The target is an antibiotic biosynthesis monooxygenase from Mucilaginibacter. The site spans a helical surface, the loop that follows it and the neighbouring strands.

Target sequence: MSISVVASLECRRDAGNVLSAELRKLVIASQKEDGCINCQVYQSQDQPSHFFIEEEWADDAMLKKHRQTRHYKYFTHILPALLNHPADVKVHKRLN

Starting nanobody (VHH): QVQLQESGGGTVQPGGSLKLSCSAAPEIFSRIKVMGWFRQAPGQEREFVAGIVFSRDKTYYADSVKGRFTISRDNAMNAVYLQMNSVKAEDTAVYYCAAGLDPLMTPNVEFYDYWGQGTQVTVSS

Predicted starting complex, target first:
Amino acid sequence: MSISVVASLECRRDAGNVLSAELRKLVIASQKEDGCINCQVYQSQDQPSHFFIEEEWADDAMLKKHRQTRHYKYFTHILPALLNHPADVKVHKRLN
Amino acid sequence: QVQLQESGGGTVQPGGSLKLSCSAAPEIFSRIKVMGWFRQAPGQEREFVAGIVFSRDKTYYADSVKGRFTISRDNAMNAVYLQMNSVKAEDTAVYYCAAGLDPLMTPNVEFYDYWGQGTQVTVSS
């Protein structure tokens, strides 16, 4: 069964353009991974410092491989400079 | 092999204070990027309490403990501390130390690579 990952990120008010650019780089690289079924990122229109990431991975092993990639490691490395709140990350099994 | 070890748990009266410690084994400490405290009361899910990202000493707190608890670290001792002040009955739980190899601070327990065994904190009325 595929794995759904949904993440909400709230950056500093002045970091929205930077986070947007880094998220787009992460998505492009993640979409090239063998286990990536879907990866999309969104920025809230009402609250530009709020971002939503929607991912689907073939299985738990592929999600774990994703977390070992250079692009994932880089992204998590830069996050502390951009976020003032913990990242809200939820992982779900797809039922259908 | 024990990679994280908690200490300092015990019984404390409401309004009192307690300090928890978590030591990391030297062989993993240089690779740890984030450490945090979680807690679990009987019948509840493990919940985030406080965390620190090492690269900037940036701290995060759950709303329920903000202003009462303080997380800090000691690089010389390979340790993190949780100073619990003004404790309440609802703070009664097993407290777990967690550590991650990526500097991702999140309440999601699945994103932490190492866990301690837990230490009981009981706030008796």
């Amino acid at each position: 069964m595929s794995i759904s990952v949904v993440a909400s990120l709230e950056c500093r008010r002045d970091a929205g353009n930077v986070l947007s650019a880094e998220l787009r780089k992460l998505v492009i690289a993640s979409q090239k991974e063998d286990g990536c079924i879907n990866c999309q990122v969104y920025q809230s229109q009402d609250q530009p410092s709020h971002f939503f990431i929607e991912e689907e991975w073939a299985d738990d092993a592929m999600l774990k491989k994703h977390r070992q990639t250079r692009h994932y490691k880089y992204f998590t490395h830069i996050l502390p400079a951009l976020l003032n709140h913990p990242a809200d990350v939820k992982v779900h099994k797809r039922l259908n | 092999q024990v990679q994280l070890q908690e200490s300092g748990g015990g019984t404390v009266q409401p309004g009192g204070s307690l300090k928890l410690s978590c030591s990391a084994a030297p062989e993993i400490f240089s690779r740890i990027k984030v450490m945090g405290w979680f807690r679990q009361a009987p019948g509840q899910e493990r919940e985030f309490v406080a965390g620190i990202v090492f690269s900037r000493d940036k701290t995060y707190y759950a709303d329920s403990v903000k202003g009462r608890f303080t997380i800090s670290r000691d690089n010389a001792m390979n340790a993190v501390y949780l100073q619990m002040n003004s404790v309440k009955a609802e703070d009664t739980a097993v407290y777990y130390c967690a550590a991650g190899l990526d500097p991702l601070m999140t309440p999601n327990v699945e994103f932490y690579d190492y866990w301690g065994q837990g230490t009981q904190v009981t706030v008796s009325s």

Residues are numbered sequentially along each chain, not by an antibody scheme. All structures and effects on binding are computed predictions, and none is measured.

## Candidate 1: Y60W

Y60W, in CDR2, ranks about level with the starting design and is not kept. Tyrosine lies against the target's Asn84, His85 and Pro86. Tryptophan covers the latter two and hydrogen-bonds to the Asn84 backbone, but binder Pro107 leaves target Pro86, which may cancel any gain.

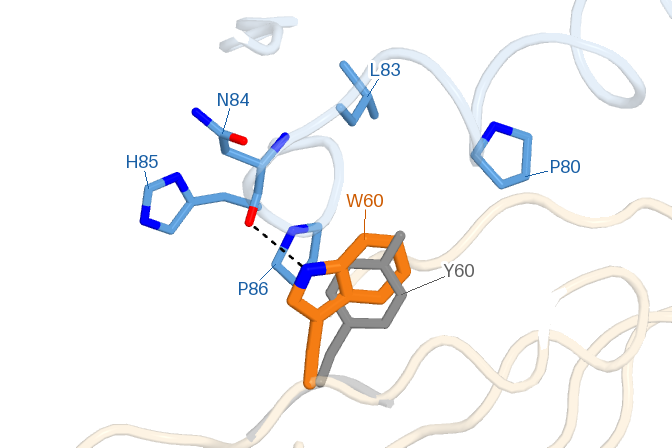
Y60W beside target Asn84, His85 and Pro86, with the old side chain gray, the new one orange and target residues blue. The close-ups each come from a single predicted structure, whose polar contacts are dashed; only those that persist from model to model count as bonds in the text.

## Candidate 2: N108I

With N108I in CDR3, predicted binding is much weaker, and the change is dropped. Asparagine hydrogen-bonds to the backbone of target Val89, which an isoleucine side chain cannot do. The variant has no reliable pose, so this explanation is an inference.

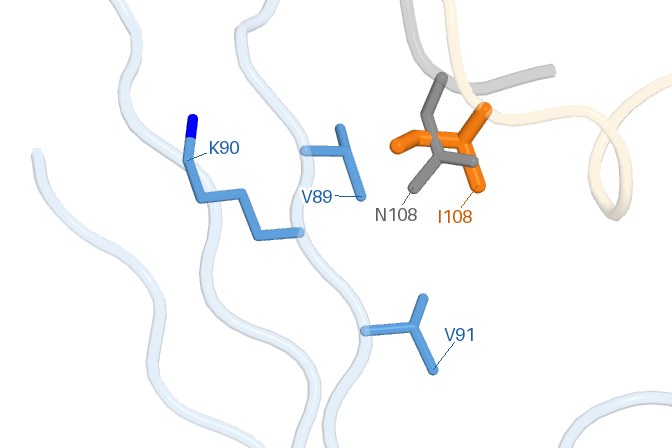
N108I near target Val89, Lys90 and Val91.

## Candidate 3: L104E

The CDR3 change L104E ranks far lower and is discarded. Leucine rests against target Thr76, whereas the glutamate variant cannot be placed with confidence. A charge is probably costly in this partly nonpolar spot.

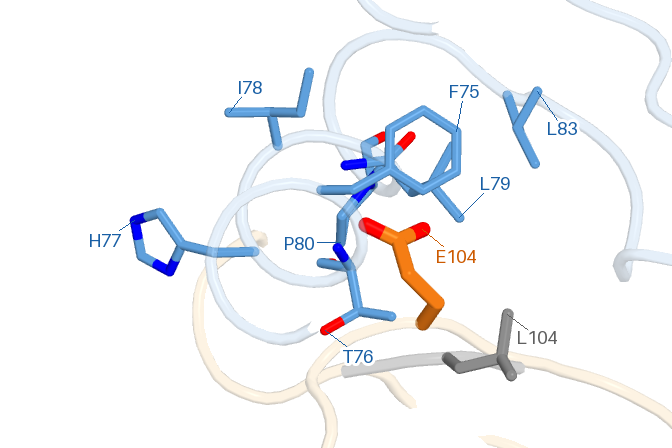
L104E laid onto the earlier pose, near target Thr76, Leu79 and Pro80.

## Candidate 4: R56Y

R56Y, in CDR2, ranks higher and gives the best design so far. Both side chains touch target Pro80 and Ala81, and an aromatic ring plausibly suits these nonpolar residues better than charged arginine. The gain comes despite binder Leu104 loosening from target Thr76.

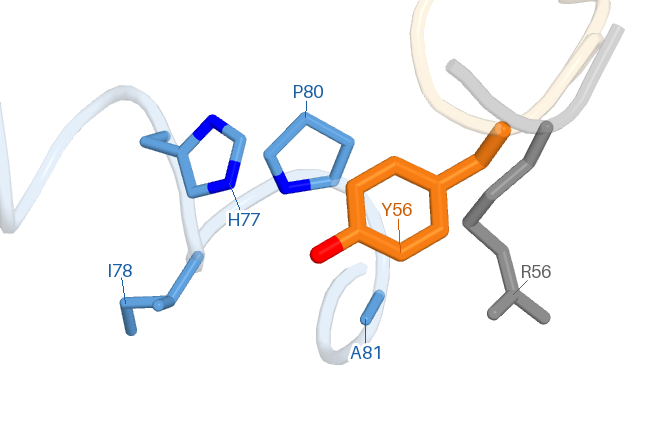
R56Y beside target Pro80 and Ala81.

## Candidate 5: F111L

Predicted binding is weaker with F111L in CDR3, so phenylalanine stays. Its ring spans target Arg67, Val89 and Val91, while leucine reaches only Val89. The smaller side chain seems to leave this patch underfilled.

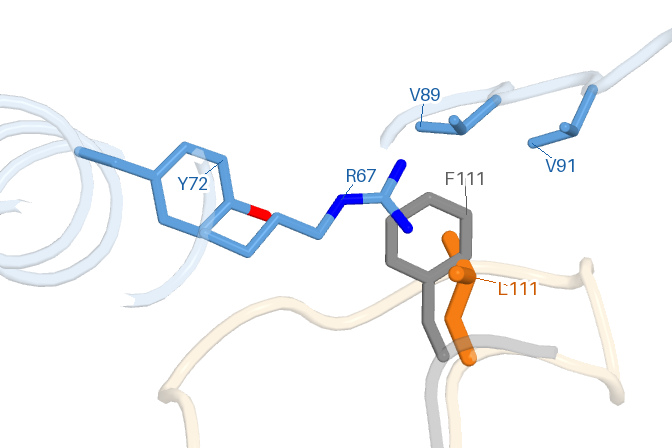
F111L among target Arg67, Val89 and Val91.

## Candidate 6: L104V

L104V ranks lower and is set aside. Leucine now only grazes target Tyr72, Thr76, Leu79 and Ala87. Valine settles against Thr76, but binder Pro103 loses target His77, so the cost may lie in how the loop sits.

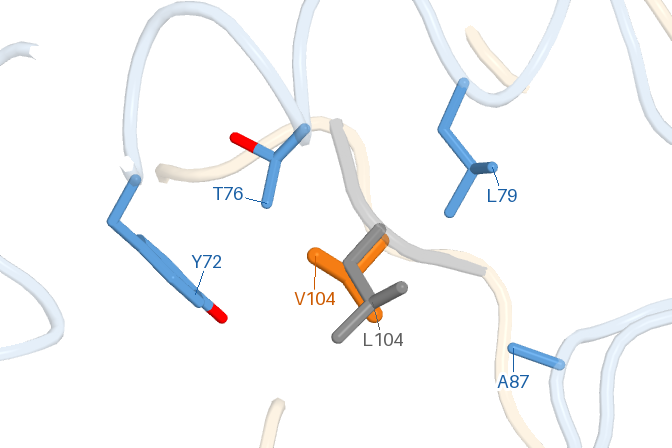
L104V near target Tyr72, Thr76, Leu79 and Ala87.

## Candidate 7: T106I

T106I, in CDR3, makes predicted binding much weaker and is not retained. Threonine hydrogen-bonds to the backbone of target Ala87. Isoleucine is similarly branched but lacks the hydroxyl, which may be why no dependable pose emerges.

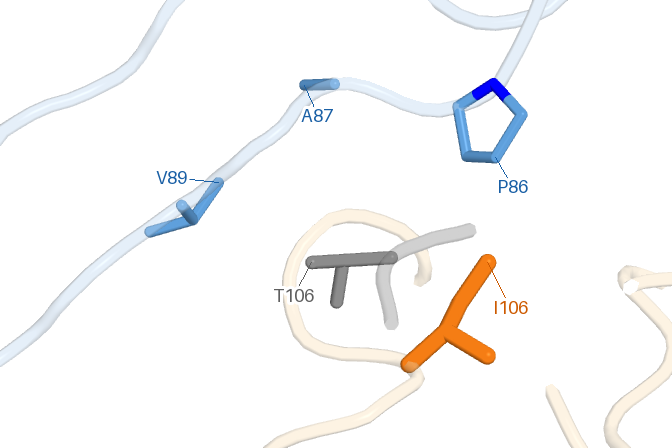
T106I near target Pro86, Ala87 and Val89.

## Candidate 8: Y56D

Y56D ranks far lower, and tyrosine remains. The ring's contact with target Pro80 and Ala81 gives way to an uncertain pose. Short, charged aspartate is presumably a poor cover for this nonpolar surface.

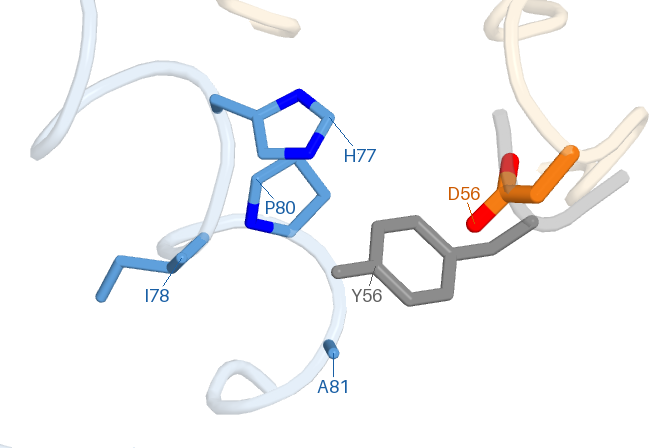
Y56D near target Pro80 and Ala81.

## Candidate 9: M105I and T106Y

Together, M105I and T106Y in CDR3 rank far lower, and neither is kept. Binder Met105 touches target Pro86 and pairs backbone to backbone with Ala87, to which binder Thr106 also bonds. The variant has no trustworthy pose. Losing threonine could be enough, as T106I suggests, but the effect of M105I is not isolated.

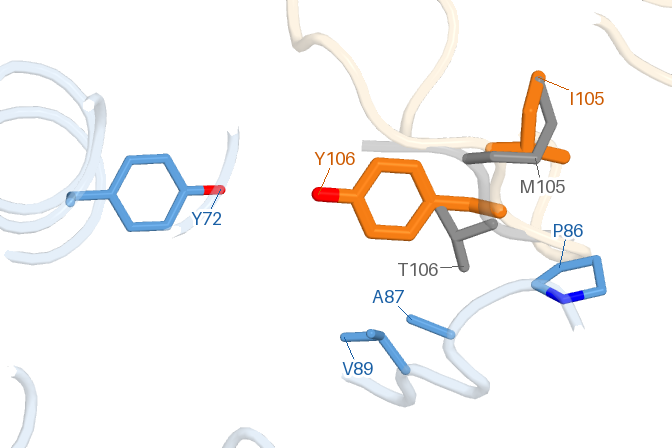
M105I and T106Y near target Pro86, Ala87 and Val89.

## Candidate 10: P103N and M105F

Predicted binding is stronger with P103N and M105F in CDR3, and this becomes the best design so far. Binder Pro103 lies against target Thr76 and His77, whereas asparagine hydrogen-bonds to the Thr76 backbone and touches Pro80. Binder Phe105 gives up methionine's contact with target Pro86 but extends the backbone pairing from Ala87 to Val89.

The pose also shifts. Binder Val53 moves from target Pro80 to Pro86, Ser55 meets target Pro80, Tyr56 trades target Ala81 for Asn84, and framework Phe48 leaves target Pro86. The added hydrogen bonds may explain the gain, though neither change can be credited alone.

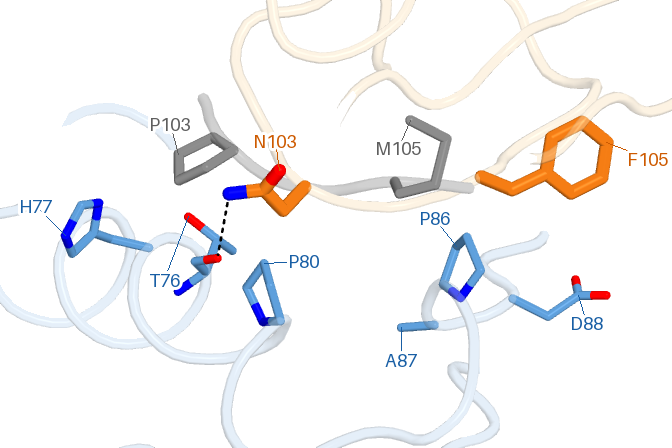
P103N and M105F near target Thr76, Pro80, Pro86 and Ala87.

## Candidate 11: T106P

T106P ranks far lower and is dropped. In the shifted pose, threonine touches target Val89 and hydrogen-bonds to its backbone. Proline lacks the hydroxyl and constrains the main chain, and either could account for the absence of a reliable pose.

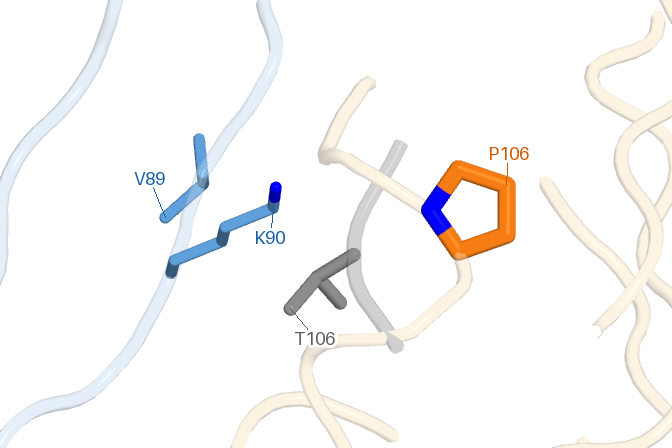
T106P laid onto the earlier pose, beside target Val89 and Lys90.

## Candidate 12: Y60F

Y60F leaves predicted binding much weaker and is not adopted. Phenylalanine keeps tyrosine's contact with target Pro86 and adds His85, but the pose moves. Binder Val53 and Tyr56 return to target Pro80 and Ala81 respectively, giving up Pro86 and Asn84, and Tyr56 bonds to the target His77 backbone. Binder Ser55 loses target Pro80. These contacts do not explain why removing a hydroxyl costs so much.

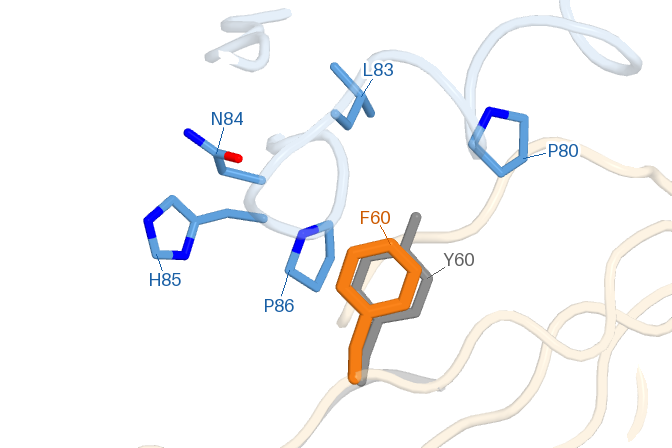
Y60F near target His85 and Pro86, with the old binder laid onto the new pose.

## Candidate 13: E110R

E110R, in CDR3, ranks higher and is carried forward as the best design so far. Glutamate touches target Val91, while arginine reaches Ile3 and forms a salt bridge with target Asp60. Binder Leu104 also gains target Ala87. The charge pairing probably outweighs the loss of binder Asn108's hydrogen bond to target Val91 and of Phe111's contact with it.

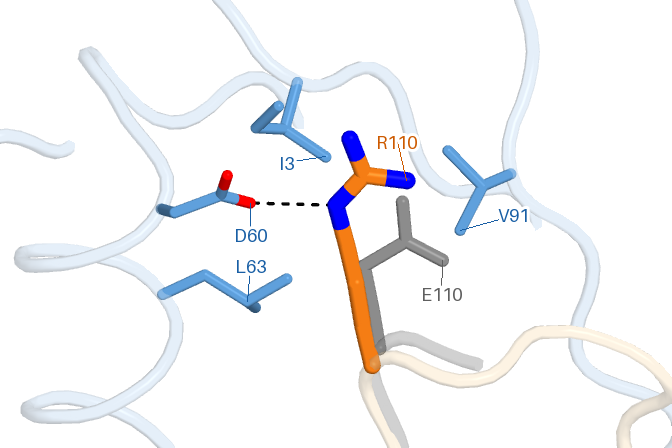
E110R among target Ile3, Asp60, Leu63 and Val91.

## Candidate 14: V53L and F111H

Combining V53L in CDR2 with F111H makes predicted binding much weaker, and both are discarded. Binder Val53 sits on target Pro86, and Phe111 lies against target Arg67 and Val89, its backbone bonding to Arg67. No convincing pose remains. Leucine may crowd the proline, or histidine may be too polar, but the effects cannot be separated.

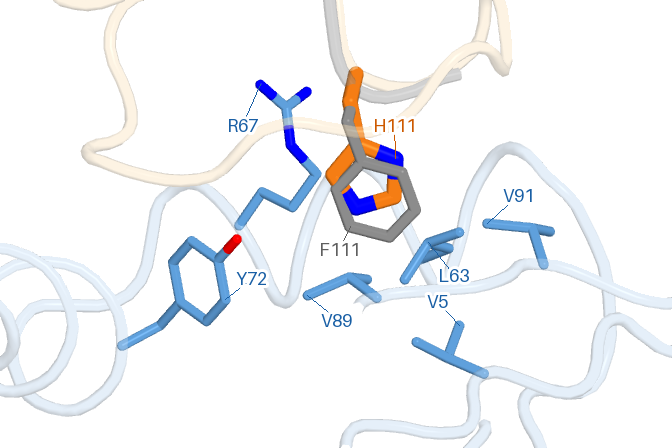
F111H near target Arg67, Val89 and Val91.

## Candidate 15: L104V and P107S

L104V with P107S, both in CDR3, leaves the ranking essentially unchanged, and the pair is not kept. Valine retains leucine's contact with target Val89 but not Ala87, and serine loses proline's contact with target Lys90. Binder Asp102 also leaves target Thr76, and Phe111 loses its bond to target Arg67. These contacts may be dispensable here, or the changes may offset each other.

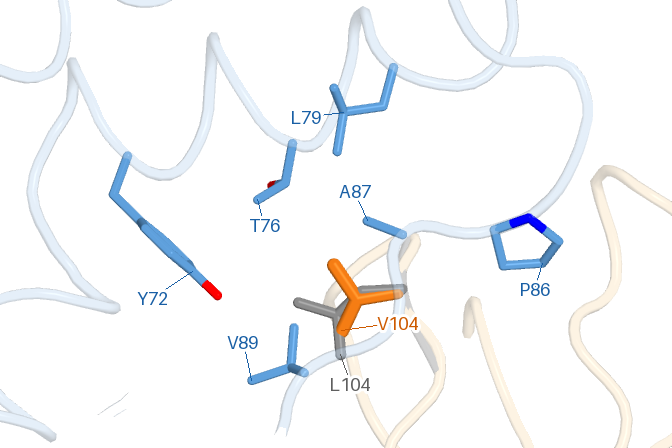
L104V near target Ala87 and Val89.

## Candidate 16: Y56L and N103W

Y56L and N103W together rank lower and are set aside. Binder Tyr56 now bonds to the target Leu79 backbone and covers Pro80, Asn84, His85 and Pro86, of which leucine keeps only His85 and Pro86. Tryptophan spreads across target Leu79, Pro80, Leu83, His85 and Pro86 but forfeits asparagine's bond to Thr76. Binder Ser55, Lys58 and Tyr60 also lose their contacts with the target prolines. The added bulk apparently fails to make up for these losses.

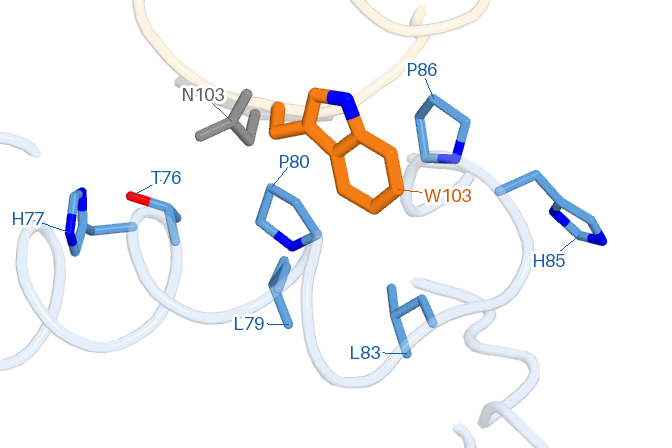
N103W near target Thr76, Leu79, Pro80 and Pro86.

## Candidate 17: V53I

Predicted binding is much weaker with V53I, so valine stays. Both touch target Pro86, but binder Tyr56, Leu104 and Arg110 lose close contact with target Asn84, Ala87 and Asp60 respectively, while Phe111 regains target Val91. The larger side chain may unseat the binder, although such a large drop is only partly explained.

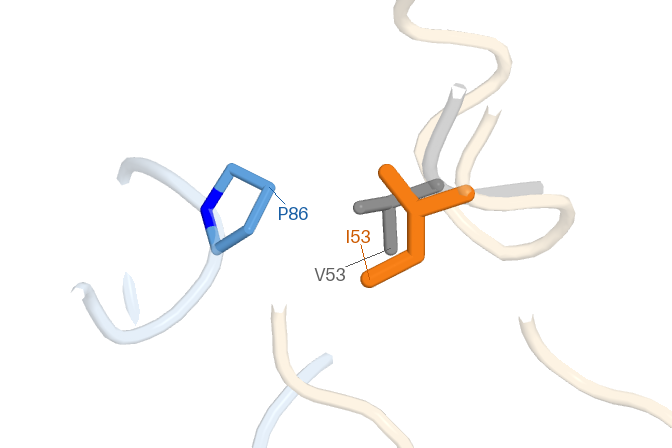
V53I beside target Pro86.

## Candidate 18: N103Q and N108K

N103Q with N108K ranks far lower and is not kept. Binder Asn103 bonds to the target Thr76 backbone and touches Pro80, while Asn108 rests on target Val91. The variant cannot be positioned reliably. Glutamine may be too long for that bond, or lysine may be repelled by target Lys90, but neither is tested alone.

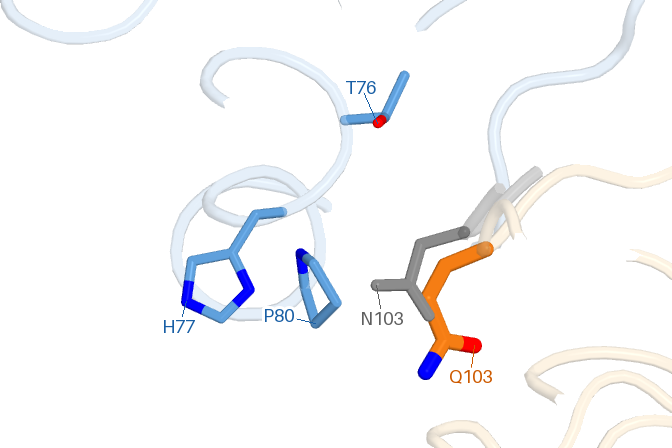
N103Q near target Thr76, His77 and Pro80.

## What the predictions favor

The best design overall is candidate 13, which carries R56Y, P103N, M105F and E110R. It ranks far higher than the start, and its predicted interface is confident.

Final sequence: QVQLQESGGGTVQPGGSLKLSCSAAPEIFSRIKVMGWFRQAPGQEREFVAGIVFSYDKTYYADSVKGRFTISRDNAMNAVYLQMNSVKAEDTAVYYCAAGLDNLFTPNVRFYDYWGQGTQVTVSS

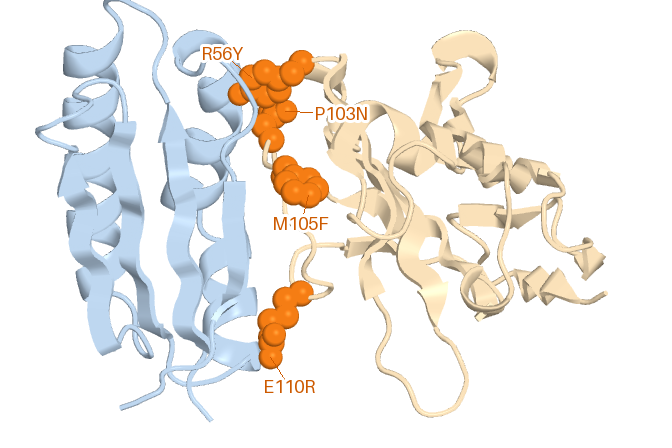
The final complex, with the target pale blue, the binder pale orange and side chains that differ from the start as orange spheres.

The predictions favor a CDR3 that follows the target strand from Ala87 to Val91, with backbone pairing at binder position 105 and a hydrogen-bonding threonine at 106. Asparagine at 103, introduced together with phenylalanine at 105, bonds to the target helix. Position 104 suits a nonpolar residue, and 108 fares best as asparagine. Arginine at 110 complements target Asp60, while phenylalanine at 111 lies against target Arg67, which also forms salt bridges with binder Asp102 and Asp113.

In CDR2, the predictions favor covering target Pro80 and Pro86 with a compact valine at 53 and tyrosines at 56 and 60, although tryptophan at 60 is tolerated in the starting pose. They disfavor acidic residues at 56 or 104, extra bulk at 53, phenylalanine at 60, a smaller side chain at 111, and each tested replacement of Thr106 or Asn108.